# Mutating a nanobody against a Sphingomonas polymer-forming cytoskeletal protein

The target is a polymer-forming cytoskeletal protein from Sphingomonas, or possibly one domain of it.

Target sequence: MGVSEQYRATLVMDHDGELGGRVMGDVVVRRGCRVRISAMVAGDLRVEQGAEAEVSGLIAGRIWQDGGRVLVAGPA

Starting nanobody, numbered sequentially along the chain: QVQLVESGGGLVQAGDSLRLSCAASGRTSSSYIMGWFRQALGKEREFVAVINWSSGSTYYTDSVKGRFTISRDNAKNTVYLQMNSLKPEDTAVYYCARGRSLSGGYAVGENYMDYWGQGTQVTVSS

Predicted structure:
């Protein structure tokens, strides 16, 4: 599943799942959600309390752990 | 073809409450978001609040968290914005908007909204 890459937006993930493609903005992983992120994210990633994000894509901005957990499986 | 009609705007004093309504008419779908943007004089239109119609999930811009509550009435095909503890900086034209939900979430951005209301003025005096 992906989001249009043409326009800036905040993408709100409010269900468990996977995020691919390109996001021209920020990504918010809502409270309690578990997501896998293979997307290229131009902005920040924010992971709320009780949420978990497994990141295999690229986050160009900052990663904000607002009480959530971030697991990075990046290219390094 | 969806039409959105806002109502409930007006002139209030700081600290007051106000409730906006947005009634949608036309074709219905279970897979959309509805919400509110606002535009103050001389500024760009900004996101305020959104509700995912199918899940009931809500999201707010930081400046209104704890003061504004978005809700829906499925039977009336209507969204509401309850605005409490209003401040002069909340003065703006408030626009109802409707966009598409996506698998796993939704996008919040002016260019991802398919339908717009004509706006209702909210003025908060000190």
């Amino acid at each position: 599943m992906g989001v249009s890459e043409q326009y800036r937006a905040t993408l709100v993930m409010d269900h468990d799942g996977e995020l691919g493609g390109r996001v021209m903005g920020d990504v918010v992983v809502r409270r309690g959600c578990r997501v896998r992120i293979s997307a290229m994210v131009a902005g920040d990633l924010r992971v709320e309390q009780g949420a978990e994000a497994e990141v295999s894509g690229l986050i160009a901005g900052r990663i904000w752990q607002d009480g959530g957990r971030v697991l990075v499986a990046g290219p390094a | 073809q969806v039409q959105l009609v806002e109502s409930g705007g007006g002139l209030v004093q700081a600290g007051d409450s106000l409730r906006l309504s947005c009634a949608a008419s036309g074709r219905t779908s279970s897979s959309y978001i509805m919400g509110w943007f606002r535009q103050a004089l001389g500024k760009e239109r900004e996101f305020v609040a959104v509700i995912n119609w199918s899940s009931g999930s809500t999201y707010y811009t930081d400046s209104v968290k704890g003061r504004f509550t978005i809700s829906r009435d499925n039977a009336k095909n209507t969204v509401y914005l309850q605005m409490n503890s209003l401040k002069p900086e909340d003065t703006a034209v408030y626009y109802c908007a409707r966009g598409r939900s996506l698998s796993g979430g939704y996008a919040v951005g002016e260019n991802y909204m398919d339908y717009w209301g004509q706006g209702t003025q909210v003025t908060v005096s000190s």

All structures and binding outcomes here are computed by a prediction model, and none has been measured in an assay.

## Round 1: S57A and Y106F

The S57A/Y106F variant is predicted to lose affinity relative to the starting design, which remains our reference. There, binder S57 in CDR2 hydrogen-bonds to target D14, while binder Y106 in CDR3 pairs backbones with target V12 and lies against V12 and D14. Each mutation removes a hydroxyl, but the model cannot place the variant reliably, so we cannot tell which loss matters.

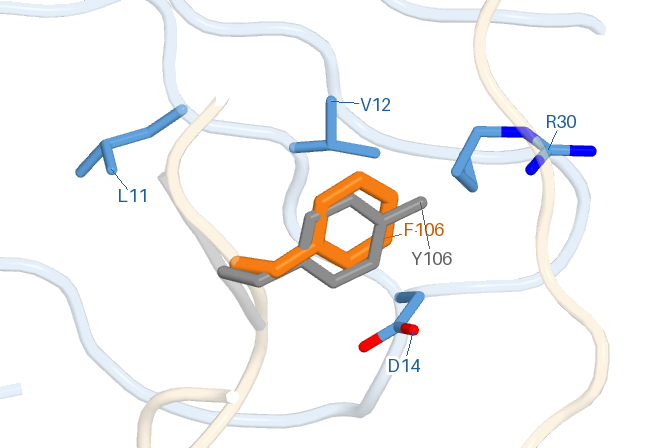
Y106F, with the old side chain gray, the new one orange, and target L11, V12, D14 and R30 blue. Only one of the repeated predictions is pictured each time, with dashes for its possible hydrogen bonds; the discussion ignores those that don't recur across predictions.

## Round 2: S57N and Y59N

In the model, this pair may well bind less tightly than the reference. No dependable pose emerges. Binder Y59 normally covers target V12, V28 and R30, and a small polar amide is probably a poor cover for two valines, though disturbing S57 could also contribute.

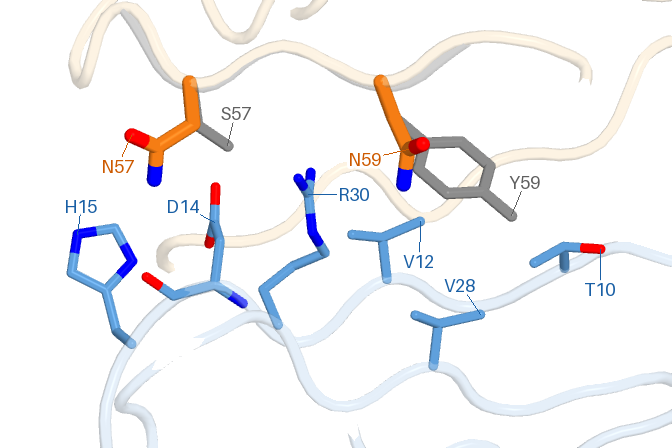
Y59N and S57N laid onto the reference pose, near target V12, D14, V28 and R30.

## Round 3: T58D and N111D

From what the model says, T58D with N111D likely enhances binding, and both are carried forward. Binder D58 keeps the backbone hydrogen bond to target R30 and adds a salt bridge to it, while position 111 lets go of target Y7.

Elsewhere, binder S55 gains a hydrogen bond to target D14, and binder L102 meets target Y7. Binder Y112 shifts a hydrogen bond from the backbone of target Y7 to that of R8 and leaves V3, while binder Y59 leaves target R30. The charge pair is an attractive explanation, but neither mutation is tested alone.

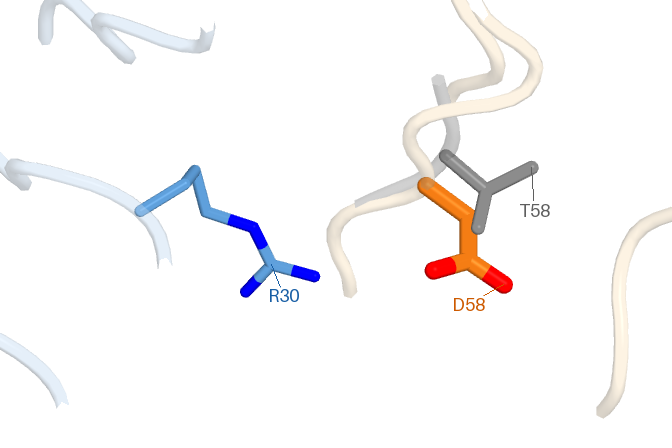
T58D beside target R30.

## Round 4: E110P and Y112F

This variant is expected to lose much of its affinity. Binder E110 has no steady contact, whereas Y112 rests on target Y7 and A9 and hydrogen-bonds to the R8 backbone. Phenylalanine lacks the hydroxyl and proline may distort the loop, but without a reliable pose both explanations are conjecture.

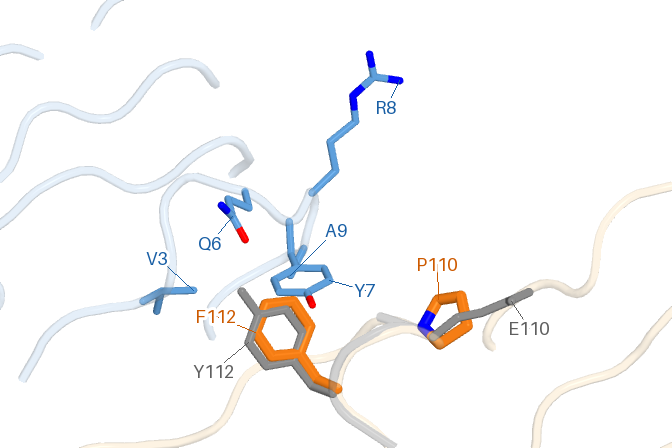
Y112F and E110P near target Y7, R8 and A9.

## Round 5: Y106R and Y112F

As modelled, this variant may well bind far less tightly than the reference. Its placement is again uncertain. Besides removing the Y112 hydroxyl, it puts a flexible cation where a ring covered target V12, perhaps uncomfortably near target R30.

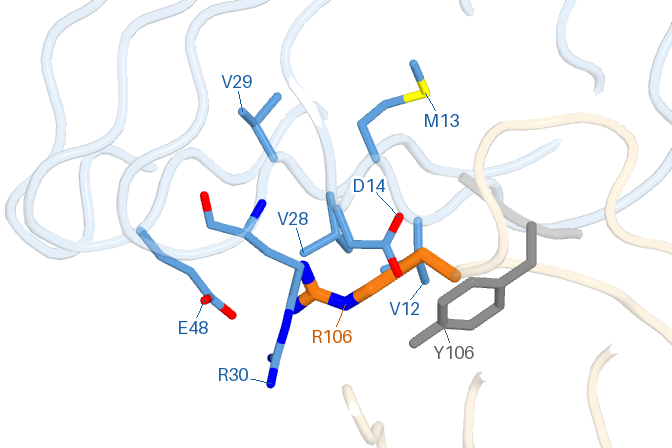
Y106R laid onto the reference pose, near target V12, D14, R30 and E48.

## Round 6: N52R and S55G

The model suggests that N52R with S55G likely strengthens binding, and this becomes the reference. Binder N52 and S55 each offered target D14 a hydrogen bond. Now R52 forms a salt bridge with D14 and leans on target H15, while G55 makes no lasting contact. A charged partner plausibly serves the carboxylate better than two neutral ones, although glycine may also help the loop turn.

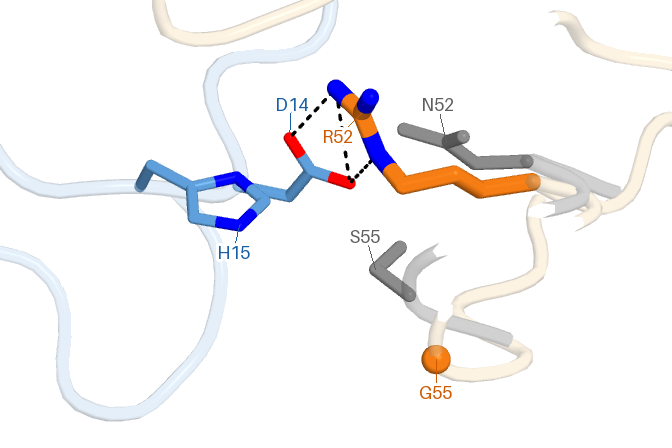
N52R and S55G beside target D14 and H15.

## Round 7: R52N and Y106F

The R52N/Y106F variant is predicted to lose affinity. Binder F106 keeps the tyrosine's contacts, whereas N52 trades the salt bridge to target D14 for a hydrogen bond and gives up target H15. That points toward the lost arginine, without excluding a role for the hydroxyl.

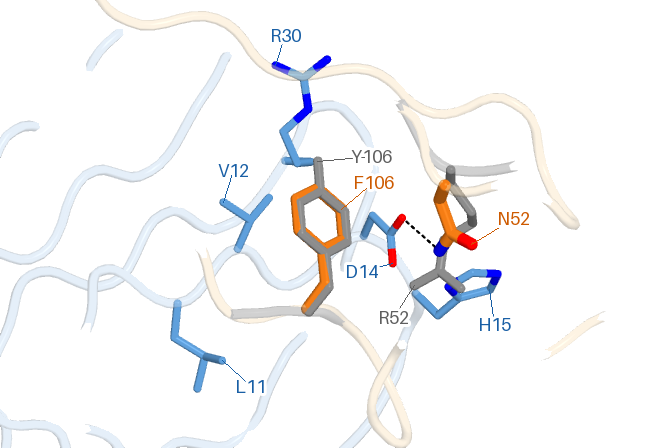
Y106F and R52N near target V12, D14 and H15.

## Round 8: L102N and A107G

By prediction, this pair may well bind much more weakly than the reference. Binder L102 sits against target M1 and Y7, but asparagine only grazes M1. Binder A107 brushes target A9, T10 and L11, and glycine loses A9. Binder S103 gains a backbone hydrogen bond to target H15, while binder S57 packs less against target D14. Lost hydrophobic contact and a floppier CDR3 could both be responsible.

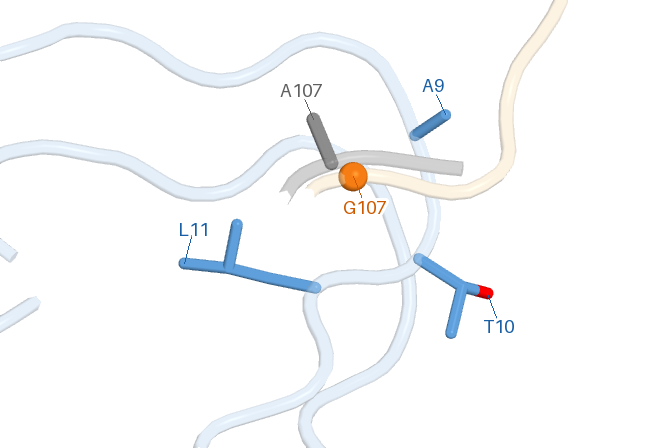
A107G beside target A9, T10 and L11.

## Round 9: D58Y and S103I

According to the model, these mutations likely diminish binding sharply. Binder Y58 retains the backbone hydrogen bond to target R30, but position 103 loses its faint touch on target M1, and binder L102 also leaves M1. Removing a negative charge near R30 may hurt, although the reference no longer shows that salt bridge. These contacts hardly explain so large a drop.

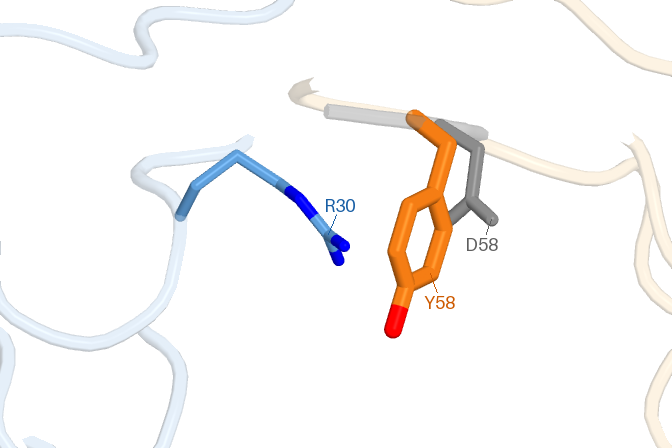
D58Y beside target R30.

## Round 10: S57P and D58F

This variant is computed to suffer a large loss of affinity. It has no trustworthy pose. Proline cannot supply the serine's hydrogen bond to target D14, and may strain the adjoining backbone that holds target R30. Phenylalanine also removes the charge at binder position 58.

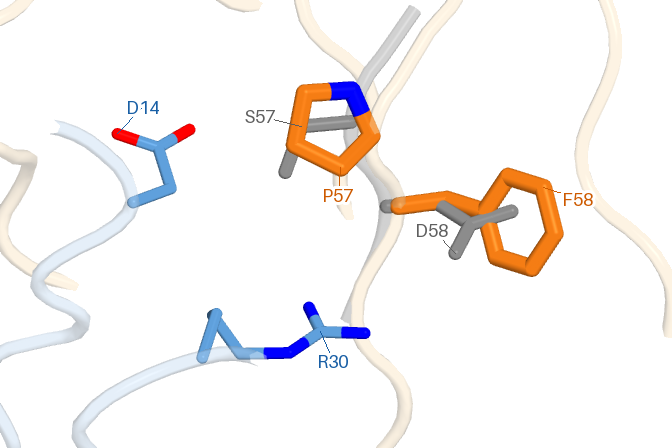
S57P and D58F near target D14 and R30.

## Round 11: Y106L and A107F

In the prediction, this pair may well bind far less tightly than the reference. The model finds no convincing arrangement. Leucine may cover target V12 less well than a flat ring, or phenylalanine may be too bulky beside target A9, T10 and L11.

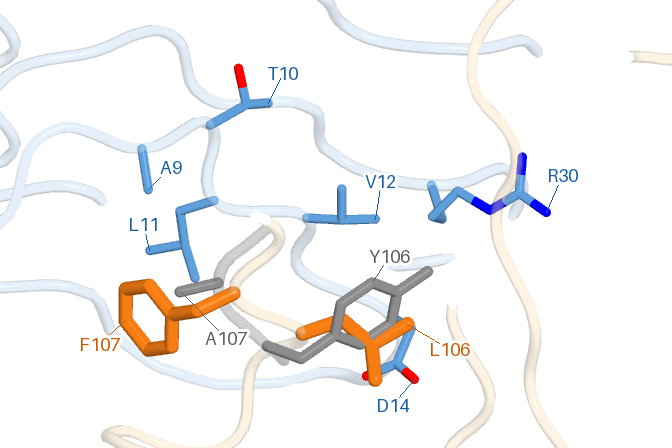
Y106L and A107F near target A9, T10, L11, V12 and D14.

## Round 12: S57Y

From what the model says, S57Y likely weakens binding. The serine both touches and hydrogen-bonds to target D14, whereas tyrosine merely skims target R31. Its hydroxyl presumably sits too far from the backbone to do the same job.

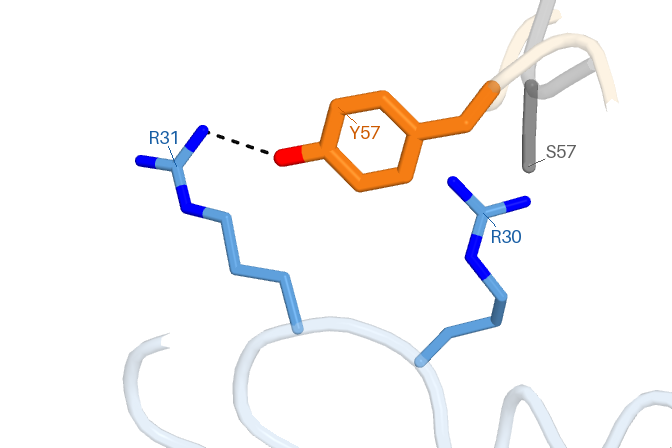
S57Y near target R30 and R31, with the old binder laid onto the new pose.

## Round 13: R52T and G104A

The R52T/G104A variant is expected to lose a great deal of affinity. Binder T52 scarcely reaches target D14, so the salt bridge and the packing against target H15 go, as does binder S57's hydrogen bond to D14. Binder A104 keeps its backbone bonds to target D14 and H15. The lost grip on the carboxylate seems the likelier cause, though the added methyl may cost something too.

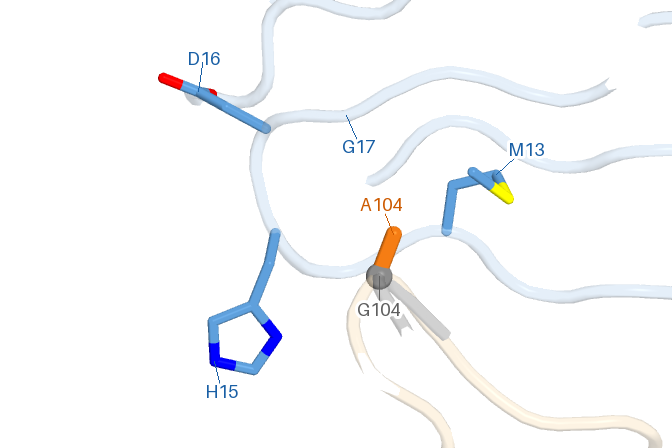
G104A near target M13, H15, D16 and G17.

## Round 14: Y59W

Taken alone, Y59W may well give looser modelled binding than the reference. Tryptophan still covers target V12 and V28 and also reaches R30, so the contacts do not explain the decline.

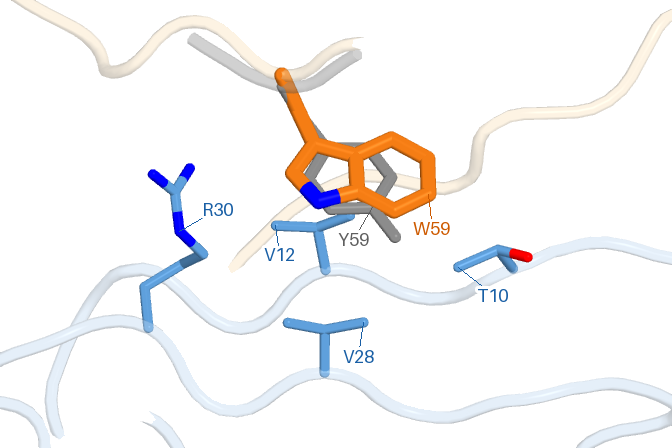
Y59W near target T10, V12, V28 and R30.

## Round 15: Y106E

The model indicates that Y106E likely diminishes binding severely. The pose is unresolved, but this single mutation shows that the side chain matters at a position that also pairs through its backbone. Glutamate probably leaves target V12 poorly covered and repels target D14.

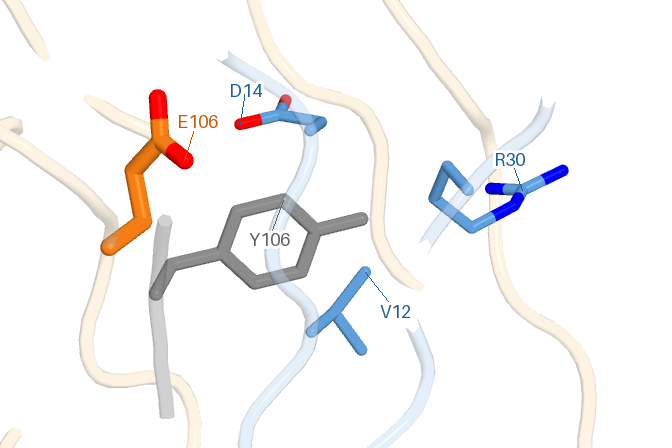
Y106E laid onto the reference pose, near target V12, D14 and R30.

## Round 16: Y59G and Y106W

This variant is predicted to lose affinity heavily. It cannot be placed with confidence. Both binder tyrosines contact target V12, so stripping away one ring while enlarging the other may spoil that patch from both sides.

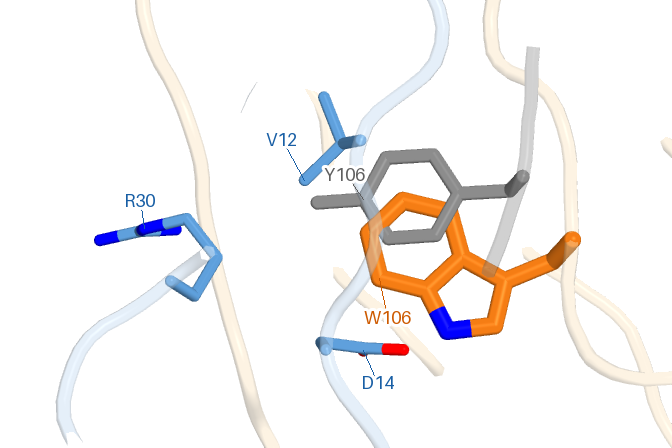
Y106W laid onto the reference pose, near target V12, D14 and R30.

## Round 17: A107L

On its own, A107L may well tighten predicted binding, and it joins the reference. Where alanine only brushed the surface, leucine settles against target E5, A9 and L11. Binder Y112 gains contact with target E5 and a hydrogen bond to the target Y7 backbone, while binder R52 leaves target H15. Leucine seems to fill space that alanine leaves empty, and may adapt to it better than the phenylalanine tried alongside Y106L.

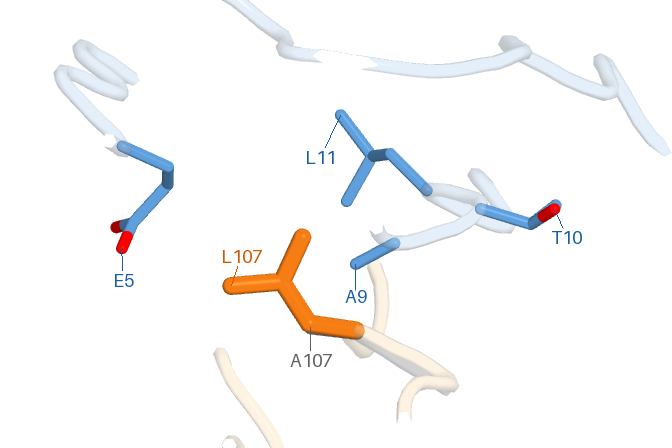
A107L beside target E5, A9, T10 and L11.

## Round 18: G109W

Going by the model, G109W likely reduces binding greatly. Binder G109 lightly touches target R8 and A9, and the variant has no reliable pose. There may be no room for an indole, or the loop may need glycine's backbone freedom.

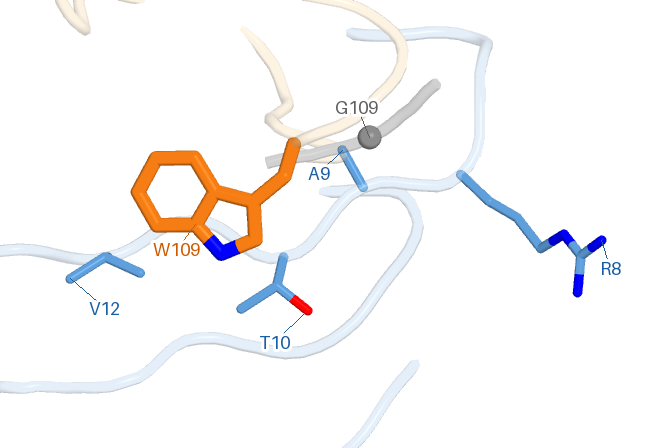
G109W laid onto the reference pose, near target R8, A9, T10 and V12.

## Round 19: S57V

The S57V variant is expected to lose much of the reference's affinity. Valine gives up the hydrogen bond to target D14 and hardly touches it. A branched, nonpolar group is presumably a poor neighbour for that carboxylate.

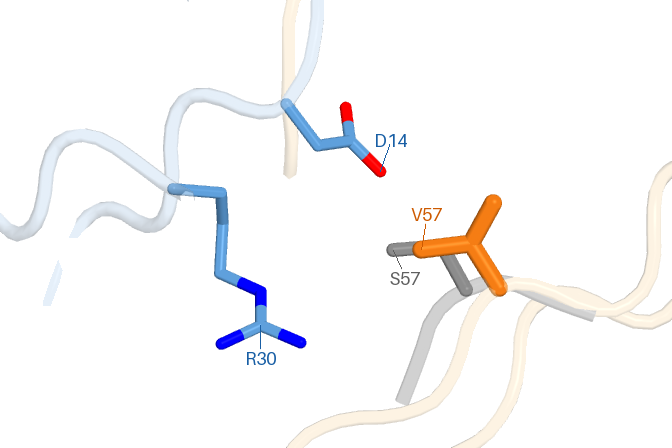
S57V near target D14 and R30.

## The final design and what the target wants

The best design is that of round 17, carrying N52R, S55G, T58D, A107L and N111D. It is predicted to bind far better than the start, with a confidently modelled interface.

Final sequence: QVQLVESGGGLVQAGDSLRLSCAASGRTSSSYIMGWFRQALGKEREFVAVIRWSGGSDYYTDSVKGRFTISRDNAKNTVYLQMNSLKPEDTAVYYCARGRSLSGGYLVGEDYMDYWGQGTQVTVSS

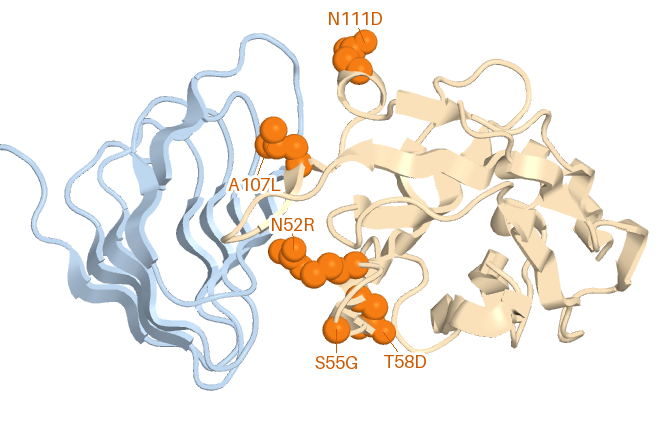
The final complex, with the target pale blue, the binder pale orange and side chains that differ from the start as orange spheres.

The predictions favor a CDR3 that runs along the target's strand, with binder G104, Y106 and V108 pairing backbones with target D14, V12 and T10, respectively. Around this they favor nonpolar cover: binder Y106 and Y59 over target V12, Y59 also over target V28, and leucine at 107 against target A9 and L11. Binder L102 on target M1 and binder Y112 on target E5, Y7 and A9 look worth keeping, though neither is mutated alone.

Target D14 appears to want polar partners, namely arginine at binder position 52 and a small hydroxyl at 57. Binder D58 holds target R30 through a backbone hydrogen bond, with less certain benefit from its charge, and binder framework residue D62 forms a salt bridge with target R46.

The predictions disfavor bulky or nonpolar residues at binder position 57, glutamate at 106, and tryptophan at 59 or 109. Every variant that replaces Y106 or introduces a proline also fares worse, mostly in combination with other mutations.